Interviewer: The target is [ribosomal protein bS18]-alanine N-acetyltransferase from Fusobacterium, possibly just one domain of it: MGIVYDIDVKILEELEKKCFPNSAYTINQLEEIISDKEKYQILAVSDKNIIKGYIILFDNSESLEIMKIGTLVEYRRQGIGKILIDEISKMKRNIFLEVRESNSAREFYKSCGFEEVGKRKNYYPDTKEAAIIMVKNF

The starting design is a 71-residue minibinder: DEFRFRRRLREILAELRPFYRRENPDYTEAEWELFKQWVLYYLRGDPEGLAEFDADARAGYEELLLRFLRQ

Backbone model:
């Protein structure tokens, strides 16, 4: 099992649809992301040519933002998300993310060393739900 | 549409922070978070969010953002 960088856009689209069926990025949006290597990075966990999970990062020069992190349902509860977080932590950069207040992934991020540091009211226009800001400092 | 908004927001904030730091060298992280929150409401056109800031804060934030956009 290892980390791979820069996966094919069609593979990434399939992962998005499987992991985020209601909020997947479109093929055109993913092409915009992967074409800008200076601002975006994509990492995946691969085992014998099977992609088990992935992470999409945005680099704003001062910190890394997790835009998406997904694990295929058949590989959940196997630590794939933690493997991805541990890998990006090796970059020794402050990492942050924004997550819906109601999202149970907040506990996963806390278990990976993130702390909740802020809240943005009315962040998600569909529900008016707040976003919780979480950081992992180096 | 939400993707496009968030992408534009990320790009703006990435350049805005070094500008903000130059204009406010003694700023706190709390001050930066408040300005970012105002920028979010401003770019979404969210009058309820904007109303949570007093008039002096809104005027100062608007002037600062306009100076950033003119550079």
């Amino acid at each position: 099992m290892g980390i791979v960088y820069d996966i094919d856009v069609k593979i990434l689209e399939e992962l998005e649809k499987k992991c985020f069926p209601n909020s997947a990025y479109t093929i055109n949006q993913l092409e915009e992301i992967i074409s800008d290597k200076e601002k975006y990075q994509i990492l995946a966990v691969s085992d014998k040519n099977i992609i088990k999970g992935y992470i999409i990062l945005f680099d704003n020069s001062e910190s890394l933002e997790i835009m998406k992190i997904g694990t295929l349902v058949e590989y959940r509860r196997q630590g794939i998300g933690k493997i991805l977080i541990d890998e990006i932590s090796k970059m020794k950069r402050n990492i942050f993310l924004e997550v819906r207040e109601s999202n149970s992934a907040r506990e996963f991020y806390k278990s990976c060393g993130f702390e909740e540091v802020g809240k943005r009211k009315n962040y998600y226009p569909d529900t008016k739900e707040a976003a919780i800001i979480m950081v992992k400092n180096f | 549409d939400e993707f496009r908004f968030r992408r534009r927001l990320r790009e703006i904030l990435a350049e805005l922070r070094p500008f903000y730091r130059r204009e406010n060298p003694d700023y706190t992280e709390a001050e930066w978070e408040l300005f970012k929150q105002w920028v979010l409401y401003y770019l979404r056109g969210d009058p309820e969010g904007l109303a949570e800031f007093d008039a002096d804060a809104r005027a100062g934030y608007e002037e600062l953002l306009l100076r950033f956009l003119r550079q």

Where do they meet?

Designer: The binder's first helix runs from the target's Tyr25, Gln29, Glu32 and Ile33, across strand residues Phe58, Glu65 and Met67, to the loop bearing Glu62. Its second helix faces the target's stretch from Arg120 to Pro125. All structures and binding effects here are computed and would need experimental confirmation.

Interviewer: The first trial is E2D/R10K, in the first helix. Binder Glu2 rests on target Pro125, while binder Arg10 lies against target Phe58 and Met67 and forms a salt bridge with Glu65. With only these swaps, would binding stay the same?

Designer: No, it is predicted to decrease, and no reliable bound arrangement emerges. Lysine keeps the charge but may miss arginine's reach and flat guanidinium group, though either swap could be responsible. The start remains the parent, the best design so far.

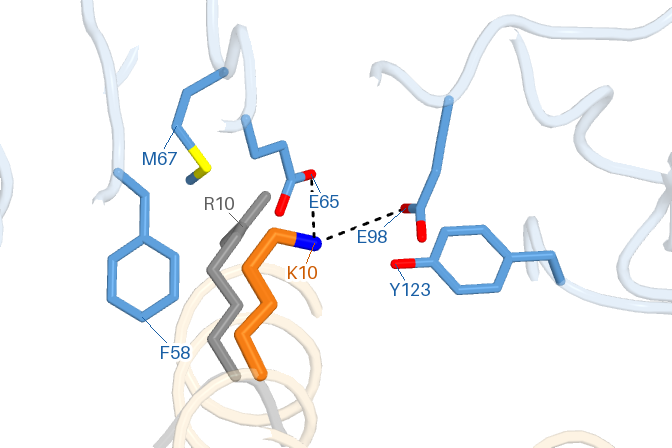
R10K near target Phe58, Glu65 and Met67, with the old side chain gray, the new one orange and target residues blue. Throughout, dashed lines are the polar contacts of just the one model drawn; a bond that most other predictions lack is treated as absent in the text.

Interviewer: R10Y/R21H replaces the same Arg10, plus binder Arg21, which pairs with target Glu62. Good or bad for binding?

Designer: Bad, by prediction, with the binder's placement uncertain. Both swaps give up positive charge beside target glutamates, a plausible cost, but their effects can't be separated.

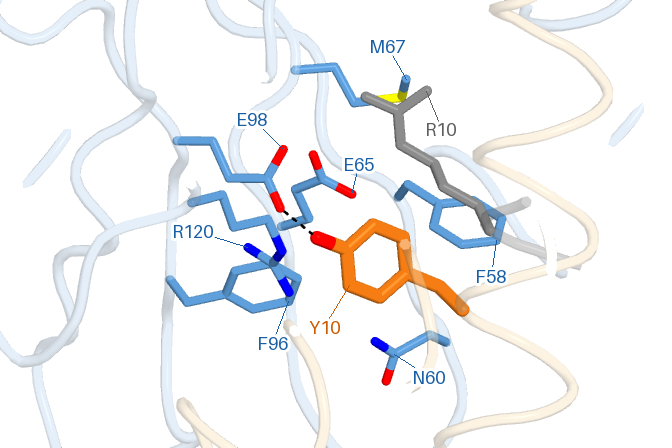
R10Y amid target Phe58, Glu65 and Met67.

Interviewer: Tyr41, in the binder's second helix, only grazes target Lys121. Does Y41H make the binder less sticky?

Designer: Yes, it is expected to be less sticky. The complex becomes poorly defined, which so faint an original contact doesn't explain.

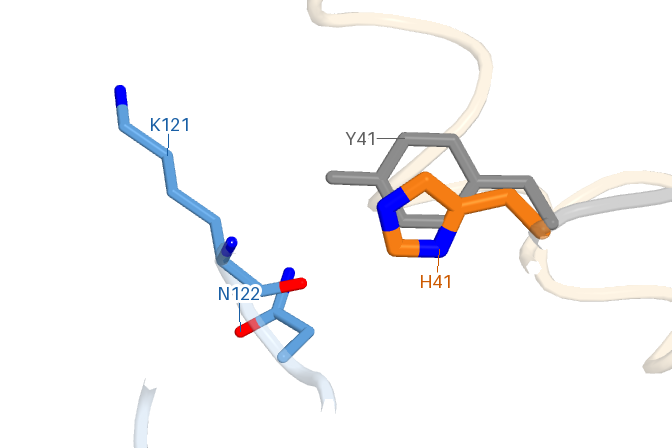
Y41H beside target Lys121 and Asn122.

Interviewer: Arg6, in the binder's first helix, lies against target Tyr123 and hydrogen-bonds to it. Will the target be bound less tightly after R6A?

Designer: Yes, less tightly in the prediction, with no dependable binding position. Alanine is probably too short to cover the target's aromatic ring.

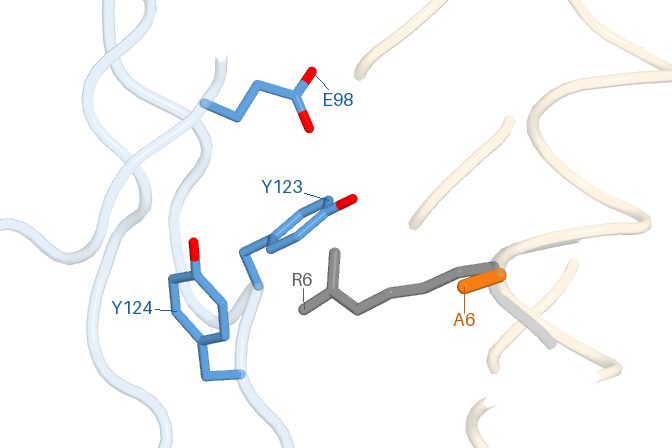
R6A near target Glu98, Tyr123 and Tyr124.

Interviewer: Back to binder Glu2, against target Pro125. If E2L were the only difference from the parent, would binding be unchanged?

Designer: No, computed binding decreases. Leucine might seem a natural partner for proline's nonpolar ring, but without a trustworthy bound structure, the cause of the loss stays unclear.

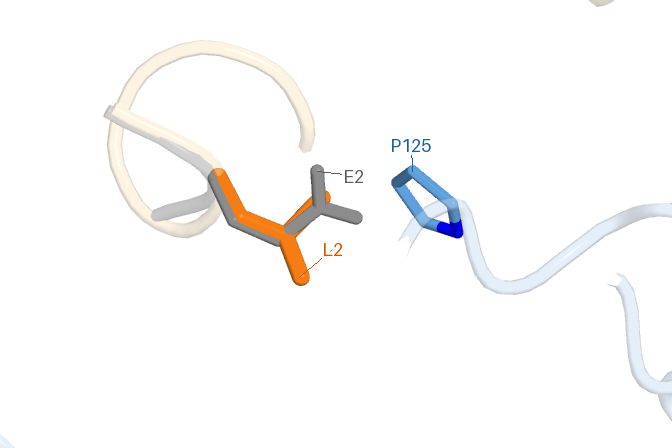
E2L beside target Pro125.

Interviewer: Gln37, in the binder's second helix, just brushes target Arg120 and Lys121. Is Q37D good or bad for binding?

Designer: Good, the prediction says. Binder Asp37 settles against target Arg120 in a salt bridge, and binder Tyr41 now leans on target Lys121. A negative charge likely suits this basic patch better than a neutral amide. This becomes the parent.

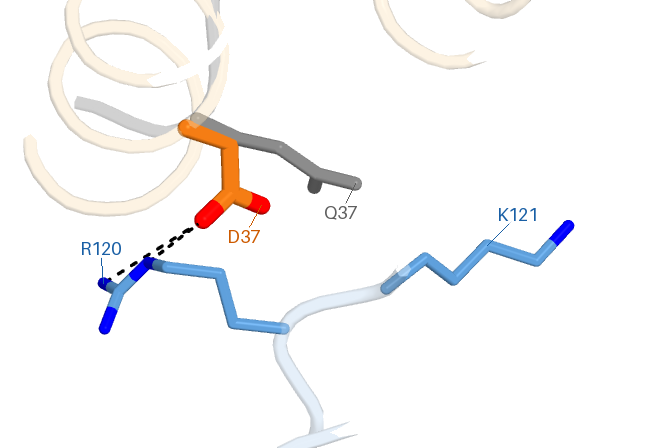
Q37D with target Arg120 and Lys121.

Interviewer: In this parent, Tyr41 also hydrogen-bonds to the backbone of target Lys121, while Leu65, in the binder's fourth helix, has no lasting target contact. Is the Y41A/L65F variant less sticky?

Designer: No, about equally sticky as modelled. Neither new residue holds the target, and the salt bridge from binder Glu52 to target Lys121 disappears. Tyrosine seems dispensable here, though the contacts don't explain why histidine fares worse in the earlier parent. Neither swap is kept.

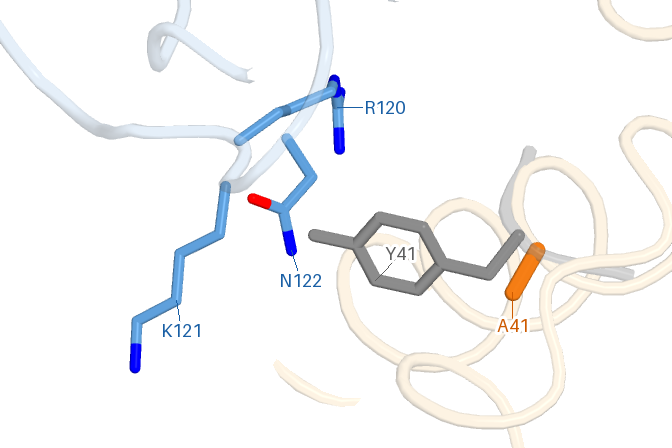
Y41A near target Arg120, Lys121 and Asn122.

Interviewer: In the binder's first helix, Arg4 forms a salt bridge with target Glu32, and Arg17 with target Glu62. Will R4N/R17K loosen the hold?

Designer: No, the predicted hold is about as tight. Binder Lys17 preserves the pairing, Asn4 makes no stable contact, and Glu11 now touches target Phe58. The lost bridge may be unimportant or compensated for. The parent stays.

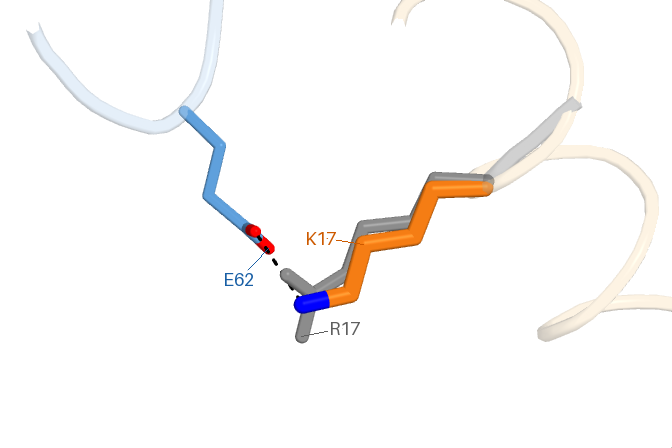
R17K beside target Glu62.

Interviewer: R10L/L40W changes binder Arg10, against target Phe58, Glu65 and Met67, and binder Leu40, which covers target Arg120 and Tyr123 from the second helix. Would binding remain the same?

Designer: No, it is predicted to fall sharply, leaving no convincing docked arrangement. Leucine can't form the salt bridge, and tryptophan may crowd its neighbors. Every loss of binder Arg10 so far fares poorly, but always alongside another swap.

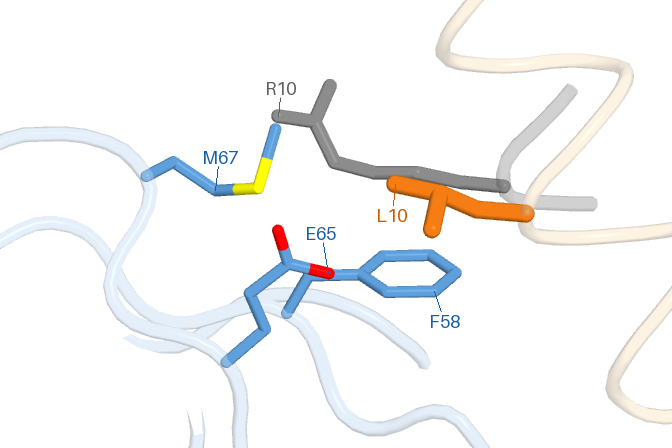
R10L with target Phe58, Glu65 and Met67.

Interviewer: Tyr61, in the binder's fourth helix, has no persistent contact with the target. Good or bad: Y61H?

Designer: Neither, as computed. Histidine doesn't engage the target either, presumably because the position lies outside the interface. The swap isn't kept.

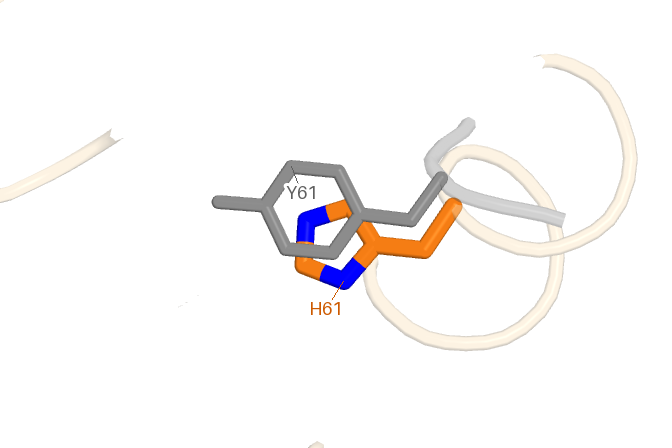
Y61H, with no target residue near enough to draw.

Interviewer: R4Y/R6M replaces binder Arg4, paired with target Glu32, and binder Arg6, resting on target Tyr123. Does the binder become less sticky?

Designer: No, it is predicted to become stickier. Binder Tyr4 lies against target Gln29 and Glu32, hydrogen-bonding to the latter, while binder Met6 lightly touches target Tyr123. The ring may add useful packing, and methionine may supply length that alanine lacks, but neither can be credited alone. Both enter the parent.

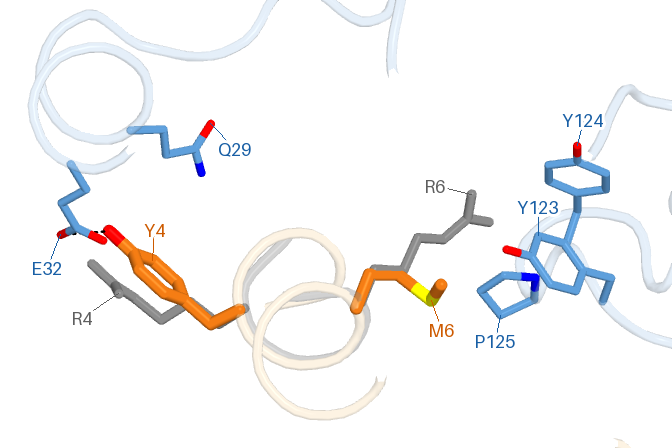
R4Y/R6M near target Gln29, Glu32 and Tyr123.

Interviewer: Binder Arg17 pairs with target Glu62, while Glu29, in the binder's second helix, has no regular target partner. Will the target be held less tightly after R17F/E29R?

Designer: No, more tightly, by prediction. Binder Arg29 now bridges to target Glu62, although binder Arg21 stops doing so, and binder Phe17 covers target Ser61 and Glu62. Target Ser61 also meets binder Pro18 and hydrogen-bonds with the backbone of binder Ala14. Supplying the charge from the second helix may let the first fit this loop more closely. This is the new parent.

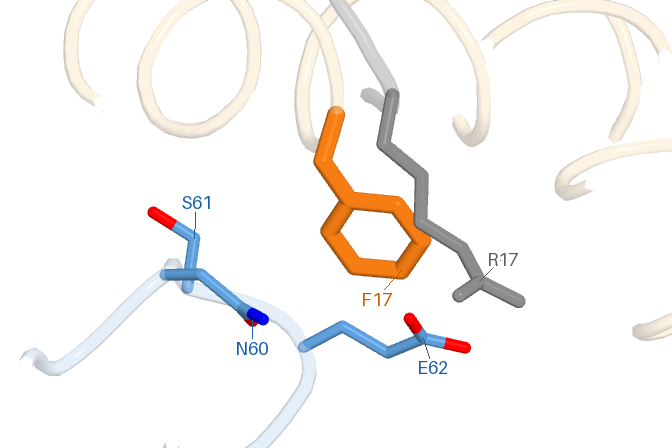
R17F beside target Asn60, Ser61 and Glu62.

Interviewer: Binder Phe3 nestles against target Tyr25, Gln29 and Ile33, and binder Leu40 against target Arg120 and Tyr123. If F3Y/L40W were the only change, would binding hold steady?

Designer: No, modelled binding decreases. Binder Tyr3 hydrogen-bonds to the backbone of target Gln29 but leaves Ile33, and binder Arg7 loses its bridge to target Glu32. Binder Trp40 keeps leucine's partners. The hydroxyl may suit that partly nonpolar patch poorly, though tryptophan's bulk could also matter.

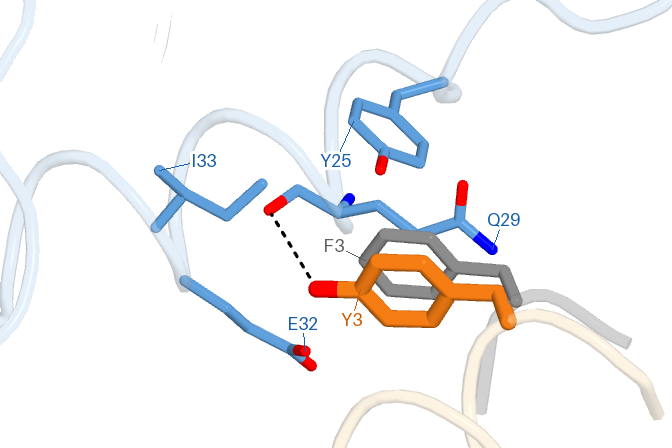
F3Y among target Tyr25, Gln29, Glu32 and Ile33.

Interviewer: Binder Glu2 and Arg44 both touch target Pro125, and that second-helix arginine hydrogen-bonds to the backbone of target Tyr123. Is E2D/R44H good or bad for binding?

Designer: Very bad, in the prediction. Binder Asp2 scarcely reaches the proline, His44 has no sustained contact, and Arg10 slips off target Met67. The shorter side chains probably can't span the gap to the loop, though their shares of the loss are unknown.

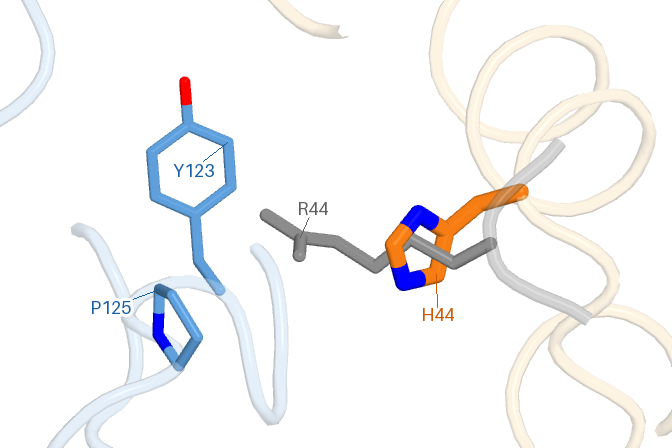
R44H near target Tyr123 and Pro125.

Interviewer: F17E/Y41S replaces binder Phe17, on target Ser61 and Glu62, and binder Tyr41, on target Lys121. Is this binder less sticky?

Designer: Yes, it is expected to be far less sticky. Binder Glu17 puts negative charge beside target Glu62, binder Ala14 and Pro18 lose their links to target Ser61, and binder Ser41 lets go of the target. Since alanine is tolerated at binder position 41 in an earlier trial, repulsion and lost packing around position 17 seem the likelier cause.

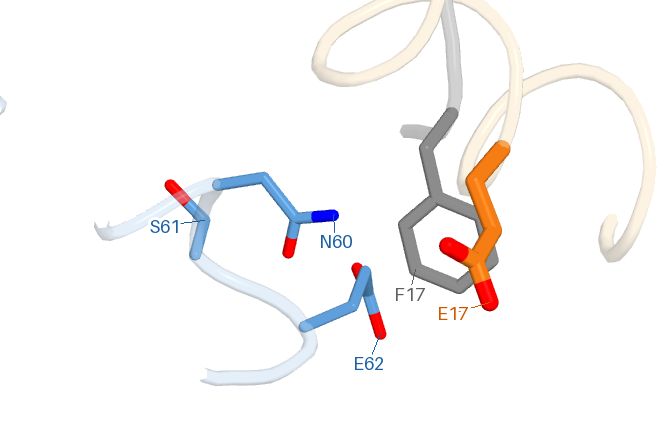
F17E with target Asn60, Ser61 and Glu62.

Interviewer: Binder Arg29 has its salt bridge to target Glu62. Will binding be looser after R29Y?

Designer: Yes, much looser, as computed. Binder Tyr29 still touches that glutamate but can't offset its charge, and binder Pro18 parts from target Ser61. This lone swap suggests that the positive charge matters here. The parent stands.

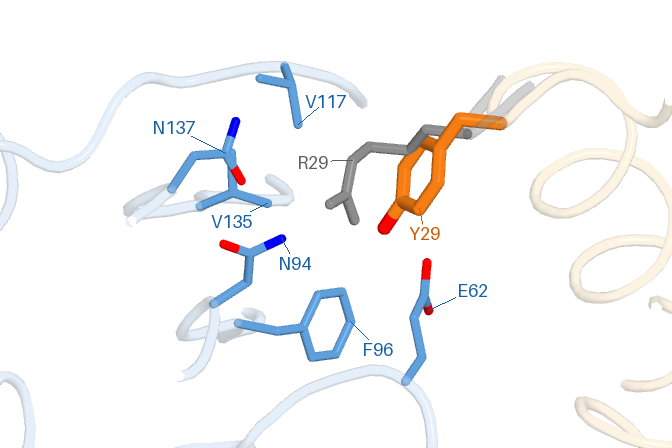
R29Y near target Glu62, Asn94, Phe96 and Asn137.

Interviewer: Which design comes out best overall?

Designer: The one carrying R4Y/R6M/R17F/E29R/Q37D, predicted to bind far better than the start, with a confidently modelled interface: DEFYFMRRLREILAELFPFYRRENPDYTRAEWELFKDWVLYYLRGDPEGLAEFDADARAGYEELLLRFLRQ

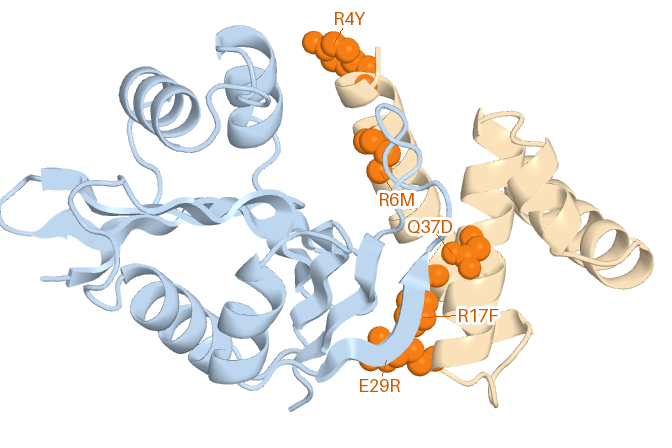
The final complex, with the target pale blue, the binder pale orange and side chains that differ from the start as orange spheres.

Interviewer: So what does this target want from a binder?

Designer: The predictions favor matched charges with aromatic packing nearby. Single swaps give the clearest evidence: aspartate at binder position 37 for target Arg120, and arginine at 29 for target Glu62.

Paired swaps, less decisively, support binder Phe17 on the target's Ser61 loop, and binder Phe3 and Tyr4 on the target helix around Gln29. They also favor long arginines at binder position 10, reaching target Phe58, Glu65 and Met67, and at 44, reaching the backbone of target Tyr123. Binder Glu2 and Leu40 appear worth keeping, as does a long side chain such as methionine at 6, while the fourth-helix positions tried seem tolerant.

The predictions discourage acid at binder position 17, shorter side chains facing target Tyr123 and Pro125, and the assumption that a swap is harmless because it keeps the charge.